The target is polyhydroxyalkanoic acid synthase from Sphingopyxis, possibly a single domain of it: MPSVRIAHDLPRAEVRRRMAARADDLVKLIPGGLGRVEHRWEHEDRMDFVIHAMGHSIASTAMVEDAALVIDFDLPAGLGFVRPMIEGIIRQAGDKLLLEKR

The starting binder is a nanobody: EVQLVESGGGLVQPGGSLRLSCAASGRTFGYNVMGWYRQAPGKGRELVAGIASPGGNTGYADSVKGRFTISRDNAKNTLYLQMNSLRPEDTAVYYCAFLRFEISGDPGEGYDYWGQGTLVTVSS

Computed backbone of the complex, before any changes:
């Protein structure tokens, strides 16, 4: 199961606050209005989300840990070729979310 | 702003070949997928082949694996689809697409770009 681990030195509550602030903006990142993002907190340190775009759905989870934010995701059959791109997007977004205040 | 112009469609007999071209203009940097979708009458658009950036990995629909080859000439900013062993089921309008993903927080306007489409007809 692929995952992206993004180190941080923030309190968990601050990571949760930043994630909640960005969750409402996720739909803005999907090309051309062709998709939607559904998200929910499963518990205080886990957000589950599904990205729907262009006839595909990507299920993902974000887990807040003491020293890292860990994002897992499942790609539909036939979309394996985008995996390195998606991992790069997640790392860049996570770094922007978590590390720029240092 | 990206503009995409397809060419190379036409009428071809089963078993024949065509090469589609998609000339891109504008900025194509960033995380993106550039590829070909097709739409047959009465059906939705489906991904035929794509190239992801960064990395350049390619993917193909099962129905075209082994027959179609996607490639990109970065110097000309042009995407190609080489279509061999064509079948009547390949008949469709083929669209070039550039799908940009952005984490900047900008409004969700216009991050995907599509060409006008080029018709491929495979018939005796």
């Amino acid at each position: 199961m692929p995952s992206v681990r993004i180190a941080h030195d923030l309190p968990r509550a601050e990571v949760r606050r930043r994630m909640a602030a960005r969750a409402d903006d996720l739909v803005k990142l999907i090309p051309g209005g062709l998709g939607r993002v559904e998200h929910r907190w499963e518990h205080e340190d886990r957000m589950d989300f599904v990205i729907h775009a262009m006839g595909h759905s990507i299920a993902s989870t974000a887990m807040v840990e003491d020293a890292a934010l860990v994002i897992d995701f499942d790609l539909p059959a036939g979309l394996g070729f985008v995996r390195p791109m998606i991992e790069g997007i997640i790392r860049q977004a996570g770094d922007k979310l978590l590390l720029e205040k240092r | 702003e990206v503009q995409l112009v397809e060419s190379g469609g036409g009428l071809v007999q089963p078993g024949g070949s065509l090469r589609l071209s998609c000339a891109a203009s504008g900025r194509t940097f960033g995380y993106n997928v550039m590829g070909w979708y097709r739409q047959a009458p009465g059906k939705g658009r489906e991904l035929v082949a794509g190239i992801a950036s960064p990395g350049g990995n390619t993917g193909y629909a099962d129905s075209v694996k082994g027959r179609f080859t996607i490639s990109r000439d970065n110097a000309k900013n042009t995407l190609y689809l080489q279509m061999n062993s064509l079948r009547p089921e390949d008949t469709a309008v083929y669209y070039c697409a550039f799908l940009r993903f952005e984490i900047s927080g900008d409004p969700g306007e216009g991050y995907d770009y599509w060409g006008q489409g080029t018709l491929v007809t495979v018939s005796s």

Residues are numbered sequentially along each chain, without antibody numbering. The starting site centres on a helical, largely hydrophobic stretch of the target that includes Phe81, Met85 and Ile89, together with Pro31 and Met54 in loops. All structures and effects on binding here are a model's plausible estimates, and none has been measured. Each step changes the parent sequence, meaning the best design so far.

## Step 1

What does V33A do in CDR1?

Prediction: affinity is much lower. Binder Val33 rests against target Phe81 and Met85, and the alanine variant cannot be placed with confidence. Losing two methyl groups probably leaves this hydrophobic patch underfilled.

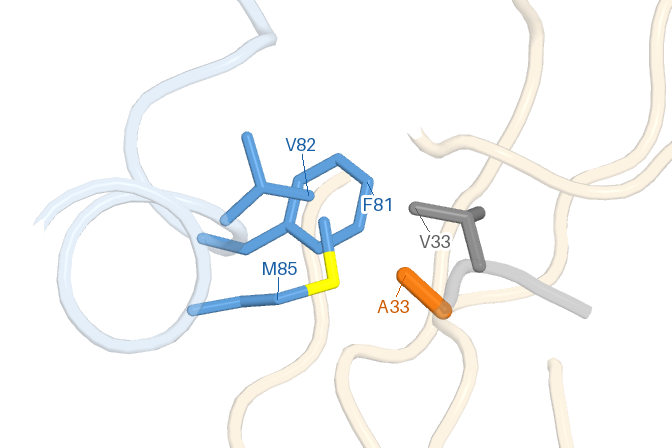
V33A beside target Phe81, Val82 and Met85, with the old side chain gray, the new one orange and target residues blue. Each close-up shows one of several predicted models, with close polar atoms joined by dashes; the description keeps to bonds found in a majority of the models.

## Step 2

How do G50E and G59Y in CDR2 combine with S104D in CDR3?

Prediction: together they give far lower affinity. Both binder glycines graze target Phe81, while Ser104 brushes target Leu29 and Lys96. No reliable pose emerges, and no single change can be blamed.

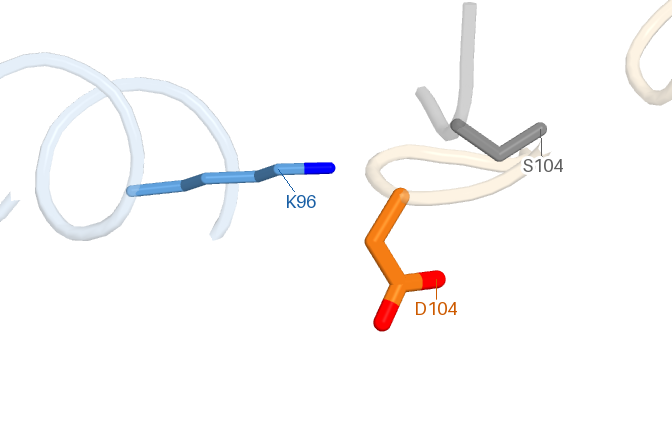
S104D near target Lys96.

## Step 3

What about G59E alone?

Prediction: affinity is lower, and the pose uncertain. Glutamate puts bulk and charge where the binder's glycine just reaches target Phe81, which may suit an aromatic neighbour poorly.

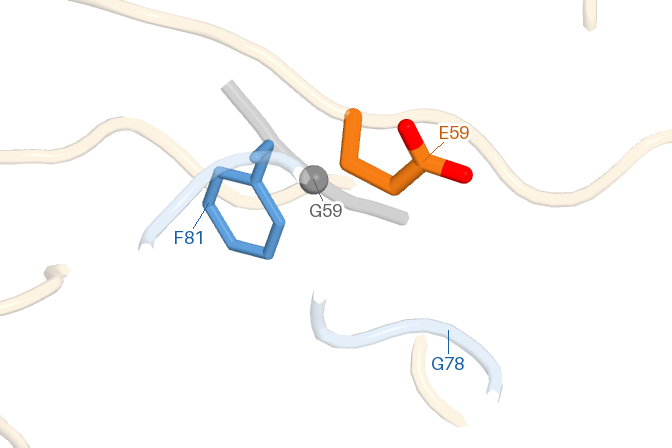
G59E with target Gly78 and Phe81.

## Step 4

What follows from Y31V, N57H and D112K, one in each CDR?

Prediction: the trio has lower affinity. In the parent sequence, Tyr31 lies against target Met85, Gly88 and Ile89 and hydrogen-bonds to Gln92. Binder Asn57 meets target Phe81, and binder Asp112 touches target Pro31 and bonds to the Gly32 backbone. Valine cannot make tyrosine's side-chain bond and lysine reverses a charge, but without a dependable pose the cause stays open.

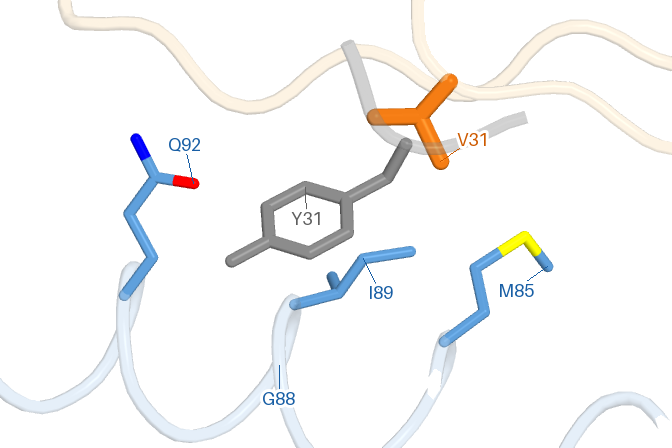
Y31V with target Met85, Gly88, Ile89 and Gln92.

## Step 5

How does R100Y in CDR3 fare?

Prediction: lower affinity, with no settled pose. Binder Arg100 hardly reaches target Pro31, so its contacts do not explain the loss.

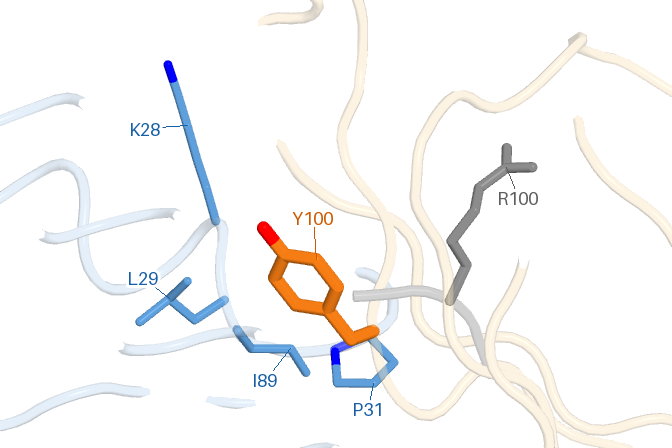
R100Y with target Lys28, Leu29, Pro31 and Ile89.

## Step 6

What happens when Y31H in CDR1 joins A52G and T58D in CDR2?

Prediction: affinity is far lower, and the placement doubtful. Binder Ala52 nestles among target Phe81, Val82 and Met85, while Thr58 skims Phe81. Removing alanine's methyl, shortening Tyr31 against the helix or adding a charge could each contribute.

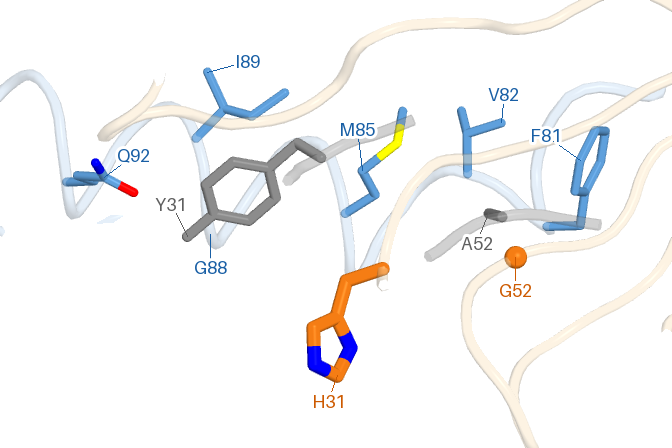
Y31H and A52G, laid onto the earlier design's pose, with target Phe81, Val82, Met85, Gly88, Ile89 and Gln92.

## Step 7

What is the effect of N57Y in CDR2 with R100H in CDR3?

Prediction: this pair leaves affinity lower. Tyrosine could in principle stack on target Phe81, which binder Asn57 touches, but no trustworthy pose shows it doing so. As in step 5, the binder also loses Arg100.

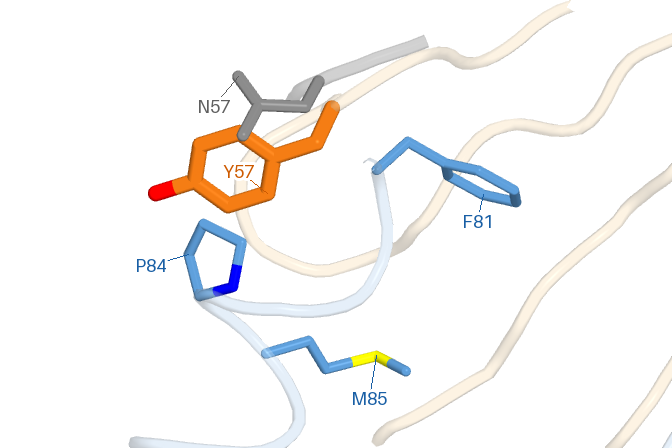
N57Y with target Phe81, Pro84 and Met85.

## Step 8

Where do F101W and I103M in CDR3 lead?

Prediction: to lower affinity and an unresolved pose. Binder Phe101 sits against target Pro31, Met85 and Ile89, and Ile103 shares Ile89. Both replacements remain hydrophobic, so the difficulty may be shape.

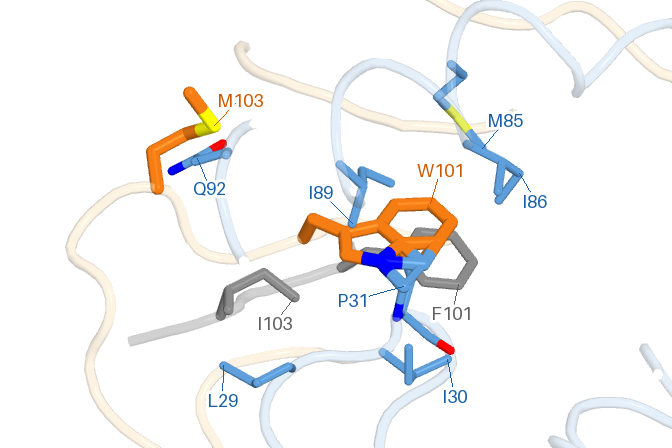
F101W and I103M with target Pro31, Met85, Ile86, Ile89 and neighbours.

## Step 9

What does G108S do in CDR3?

Prediction: affinity is about the same. Neither residue holds a steady contact with the target. Binder Phe101 gains target Ile86, while binder Tyr31 loses Gly88 and its bond to Gln92. The change is not kept.

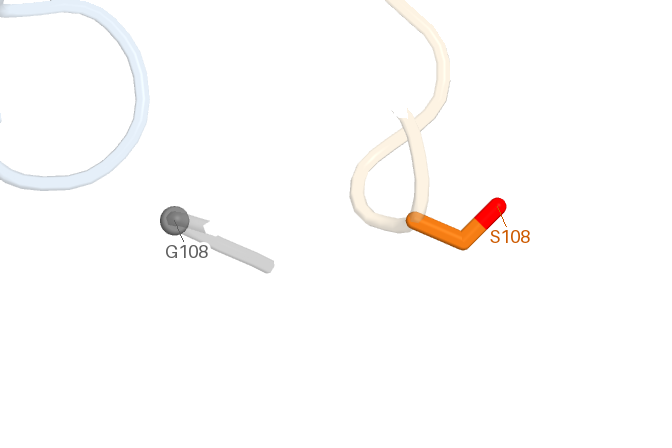
G108S, with the old binder laid onto the new pose and no target residue close enough to draw.

## Step 10

How does G50D in CDR2 compare?

Prediction: affinity is much lower, with no convincing pose. Binder Gly50 lies at the edge of target Phe81, where an acid may be crowded and cut off from water. That would also fit step 2, which includes glutamate here.

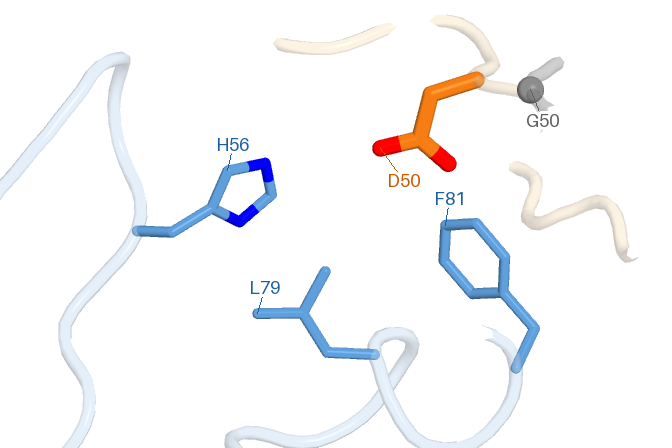
G50D with target His56, Leu79 and Phe81.

## Step 11

What comes of pairing G108I with D112E in CDR3?

Prediction: affinity is much higher. Binder Ile108 reaches target Ala93, offering a hydrophobic surface that glycine and serine lack. The longer Glu112 trades target Pro31 and Gly32 for Met54, packing against it and hydrogen-bonding to its backbone.

Elsewhere, binder Tyr37 touches and bonds to target His56, and the binder's Gly105 backbone bonds to target Lys96. Binder Ala52 loses target Met85, and Phe101 loses Pro31. The interface appears to resettle, so neither change gets sole credit. Both enter the parent sequence.

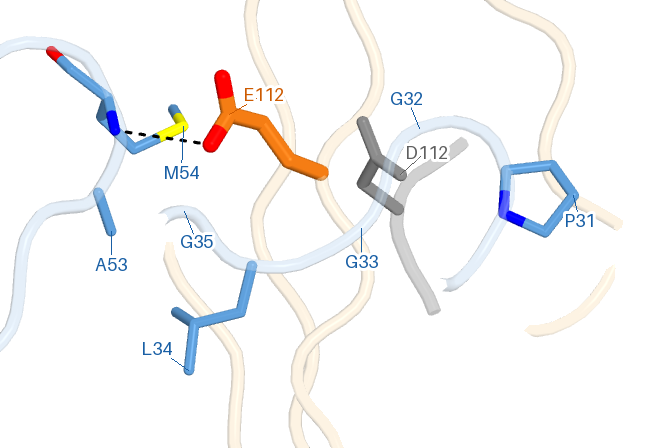
D112E with target Pro31, Gly32, Ala53, Met54 and neighbours.

## Step 12

And G110V, in the same loop?

Prediction: higher affinity. Binder Gly110 only brushes target Ile30, whereas valine packs against Leu29 and forms backbone-to-backbone hydrogen bonds with Lys28 and Ile30. Valine favors an extended backbone, which probably helps CDR3 pair with this target strand. Binder Pro107 gains target Val27, though the Gly105 bond to Lys96 goes. Val110 is carried forward.

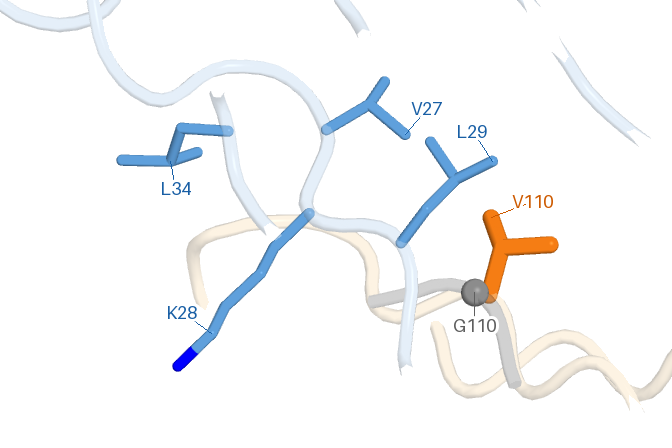
G110V with target Val27, Lys28, Leu29 and Leu34.

## Step 13

What does the charge reversal E109R do in CDR3?

Prediction: affinity is essentially unchanged. Both side chains lie against target Ile30. Arginine brings a like charge near target Lys28, perhaps offset by binder Ile108 gaining target Val27. The parent sequence stays.

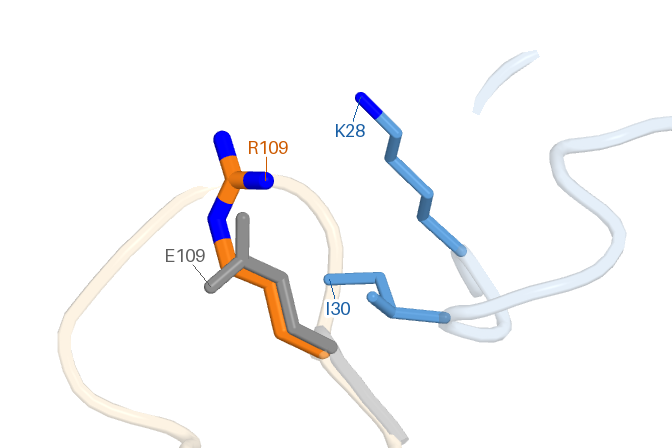
E109R with target Lys28 and Ile30.

## Step 14

How do L99V and F101L in CDR3 perform?

Prediction: affinity ends up far lower. Binder residue 99 still touches target Met54, and residue 101 still touches Met85 and Ile89, so the partners alone do not explain it. The smaller side chains may fill these spaces less completely.

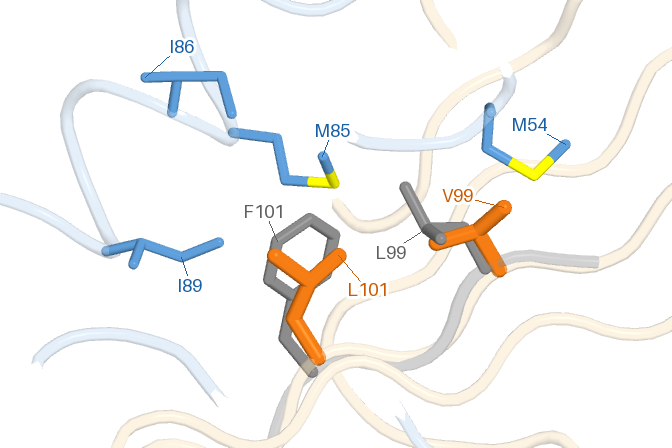
F101L and L99V with target Met54, Met85, Ile86 and Ile89.

## Step 15

What if V33Y in CDR1 accompanies P107T and E109R in CDR3?

Prediction: the combination has higher affinity. Binder Tyr33 keeps target Phe81 and Val82 and exchanges Met85 for Leu79. Binder Pro107 simply rests on target Asp25, Val27 and Lys28, whereas threonine, which has a hydroxyl, bonds to Arg22 and the Asp25 backbone while still touching Lys28. Binder Arg109 stays on target Ile30.

Binder Leu47, Phe101 and Asp106 gain target Leu79, Ile86 and Leu26 respectively, while hydrogen bonds to target Gln92 and Lys96 disappear. Since E109R alone is neutral, the other changes are likelier sources of the gain, though neither is isolated. All three join the parent sequence.

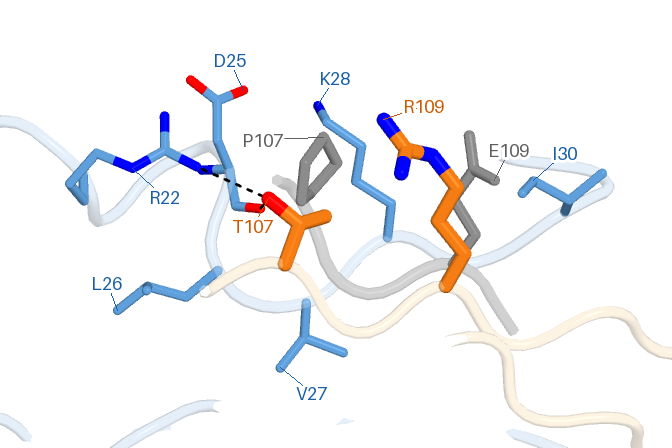
P107T and E109R with target Arg22, Asp25, Lys28, Ile30 and neighbours.

## Step 16

What results from Y31I in CDR1 with D106S and V110G in CDR3?

Prediction: affinity is lower. Binder Ile31 retains target Met85 and Ile89. Binder Asp106 forms salt bridges with target Arg22 and Arg102, whereas neutral serine manages only a hydrogen bond to Arg22 and loses Leu26. Binder Gly110 keeps the backbone pairing but gives up target Leu29. Lost charge pairing and lost packing are both plausible causes.

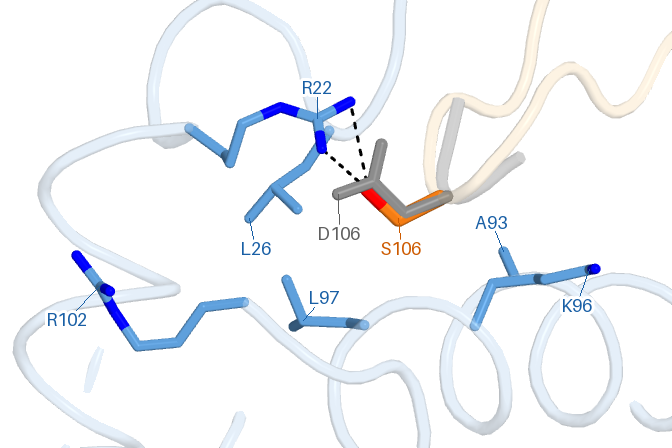
D106S with target Arg22, Leu26, Lys96, Arg102 and neighbours.

## Step 17

What about N32M in CDR1?

Prediction: affinity is much the same. Either side chain only grazes target Met85, so the added hydrophobic surface apparently goes unused. The change is dropped.

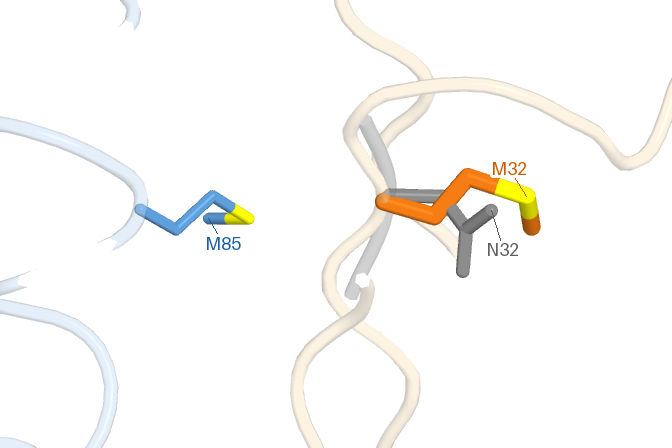
N32M near target Met85.

## Step 18

How does V110A in CDR3 turn out?

Prediction: far lower affinity. Alanine preserves the backbone bonds and the contact with target Leu29. However, binder Phe101 loses target Ile86, Asp106 loses Leu26 and Thr107 loses its Asp25 bond, even as Tyr33 and Ala52 gain Met85. Valine's branching may brace the whole loop, though the contacts do not explain why this loss exceeds that of the glycine-containing variant in step 16.

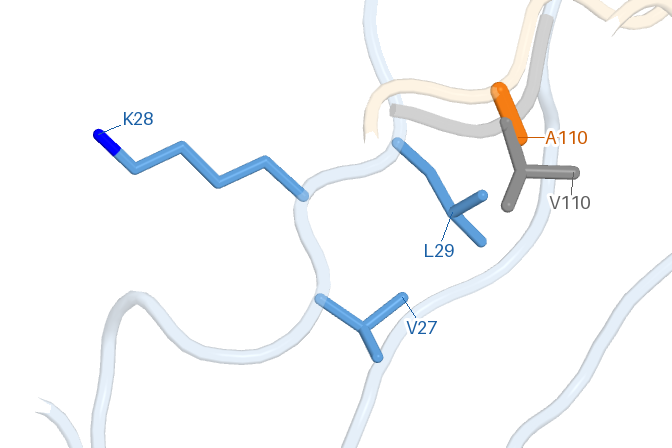
V110A with target Val27, Lys28 and Leu29.

## What the predictions favor

The best design comes from step 15 and carries V33Y, P107T, G108I, E109R, G110V and D112E. Its interface is modelled with confidence, and its predicted affinity is much higher than at the start.

Its sequence is: EVQLVESGGGLVQPGGSLRLSCAASGRTFGYNYMGWYRQAPGKGRELVAGIASPGGNTGYADSVKGRFTISRDNAKNTLYLQMNSLRPEDTAVYYCAFLRFEISGDTIRVYEYWGQGTLVTVSS

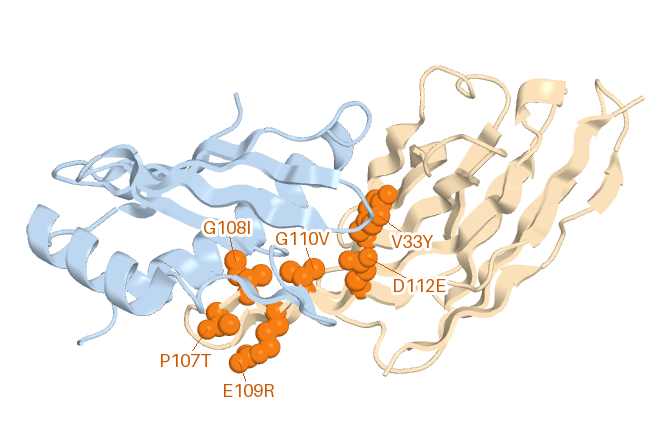
The final complex, with the target pale blue, the binder pale orange and side chains that differ from the start as orange spheres.

The predictions favor broad hydrophobic cover of the target's helical face: binder Tyr33 and Ala52 around Phe81 and Val82, and Tyr31, Phe101, Ile103 and Ile108 along the stretch from Met85 to Ala93. Binder Tyr37, Leu99 and Trp114 surround target Met54.

They also favor a CDR3 whose backbone pairs with the target from Leu26 to Ile30, with branched valine at binder position 110. Polar partners flank this pairing: binder Asp106 meets target Arg22 and Arg102, Thr107 bonds to Arg22, and Glu112 reaches Arg36 and the Met54 backbone. Binder positions 32 and 109 appear more tolerant.

The models argue against acids at binder positions 50 and 59, alanine at 33 or 110, replacing Arg100 with tyrosine, and shrinking Leu99 and Phe101 together.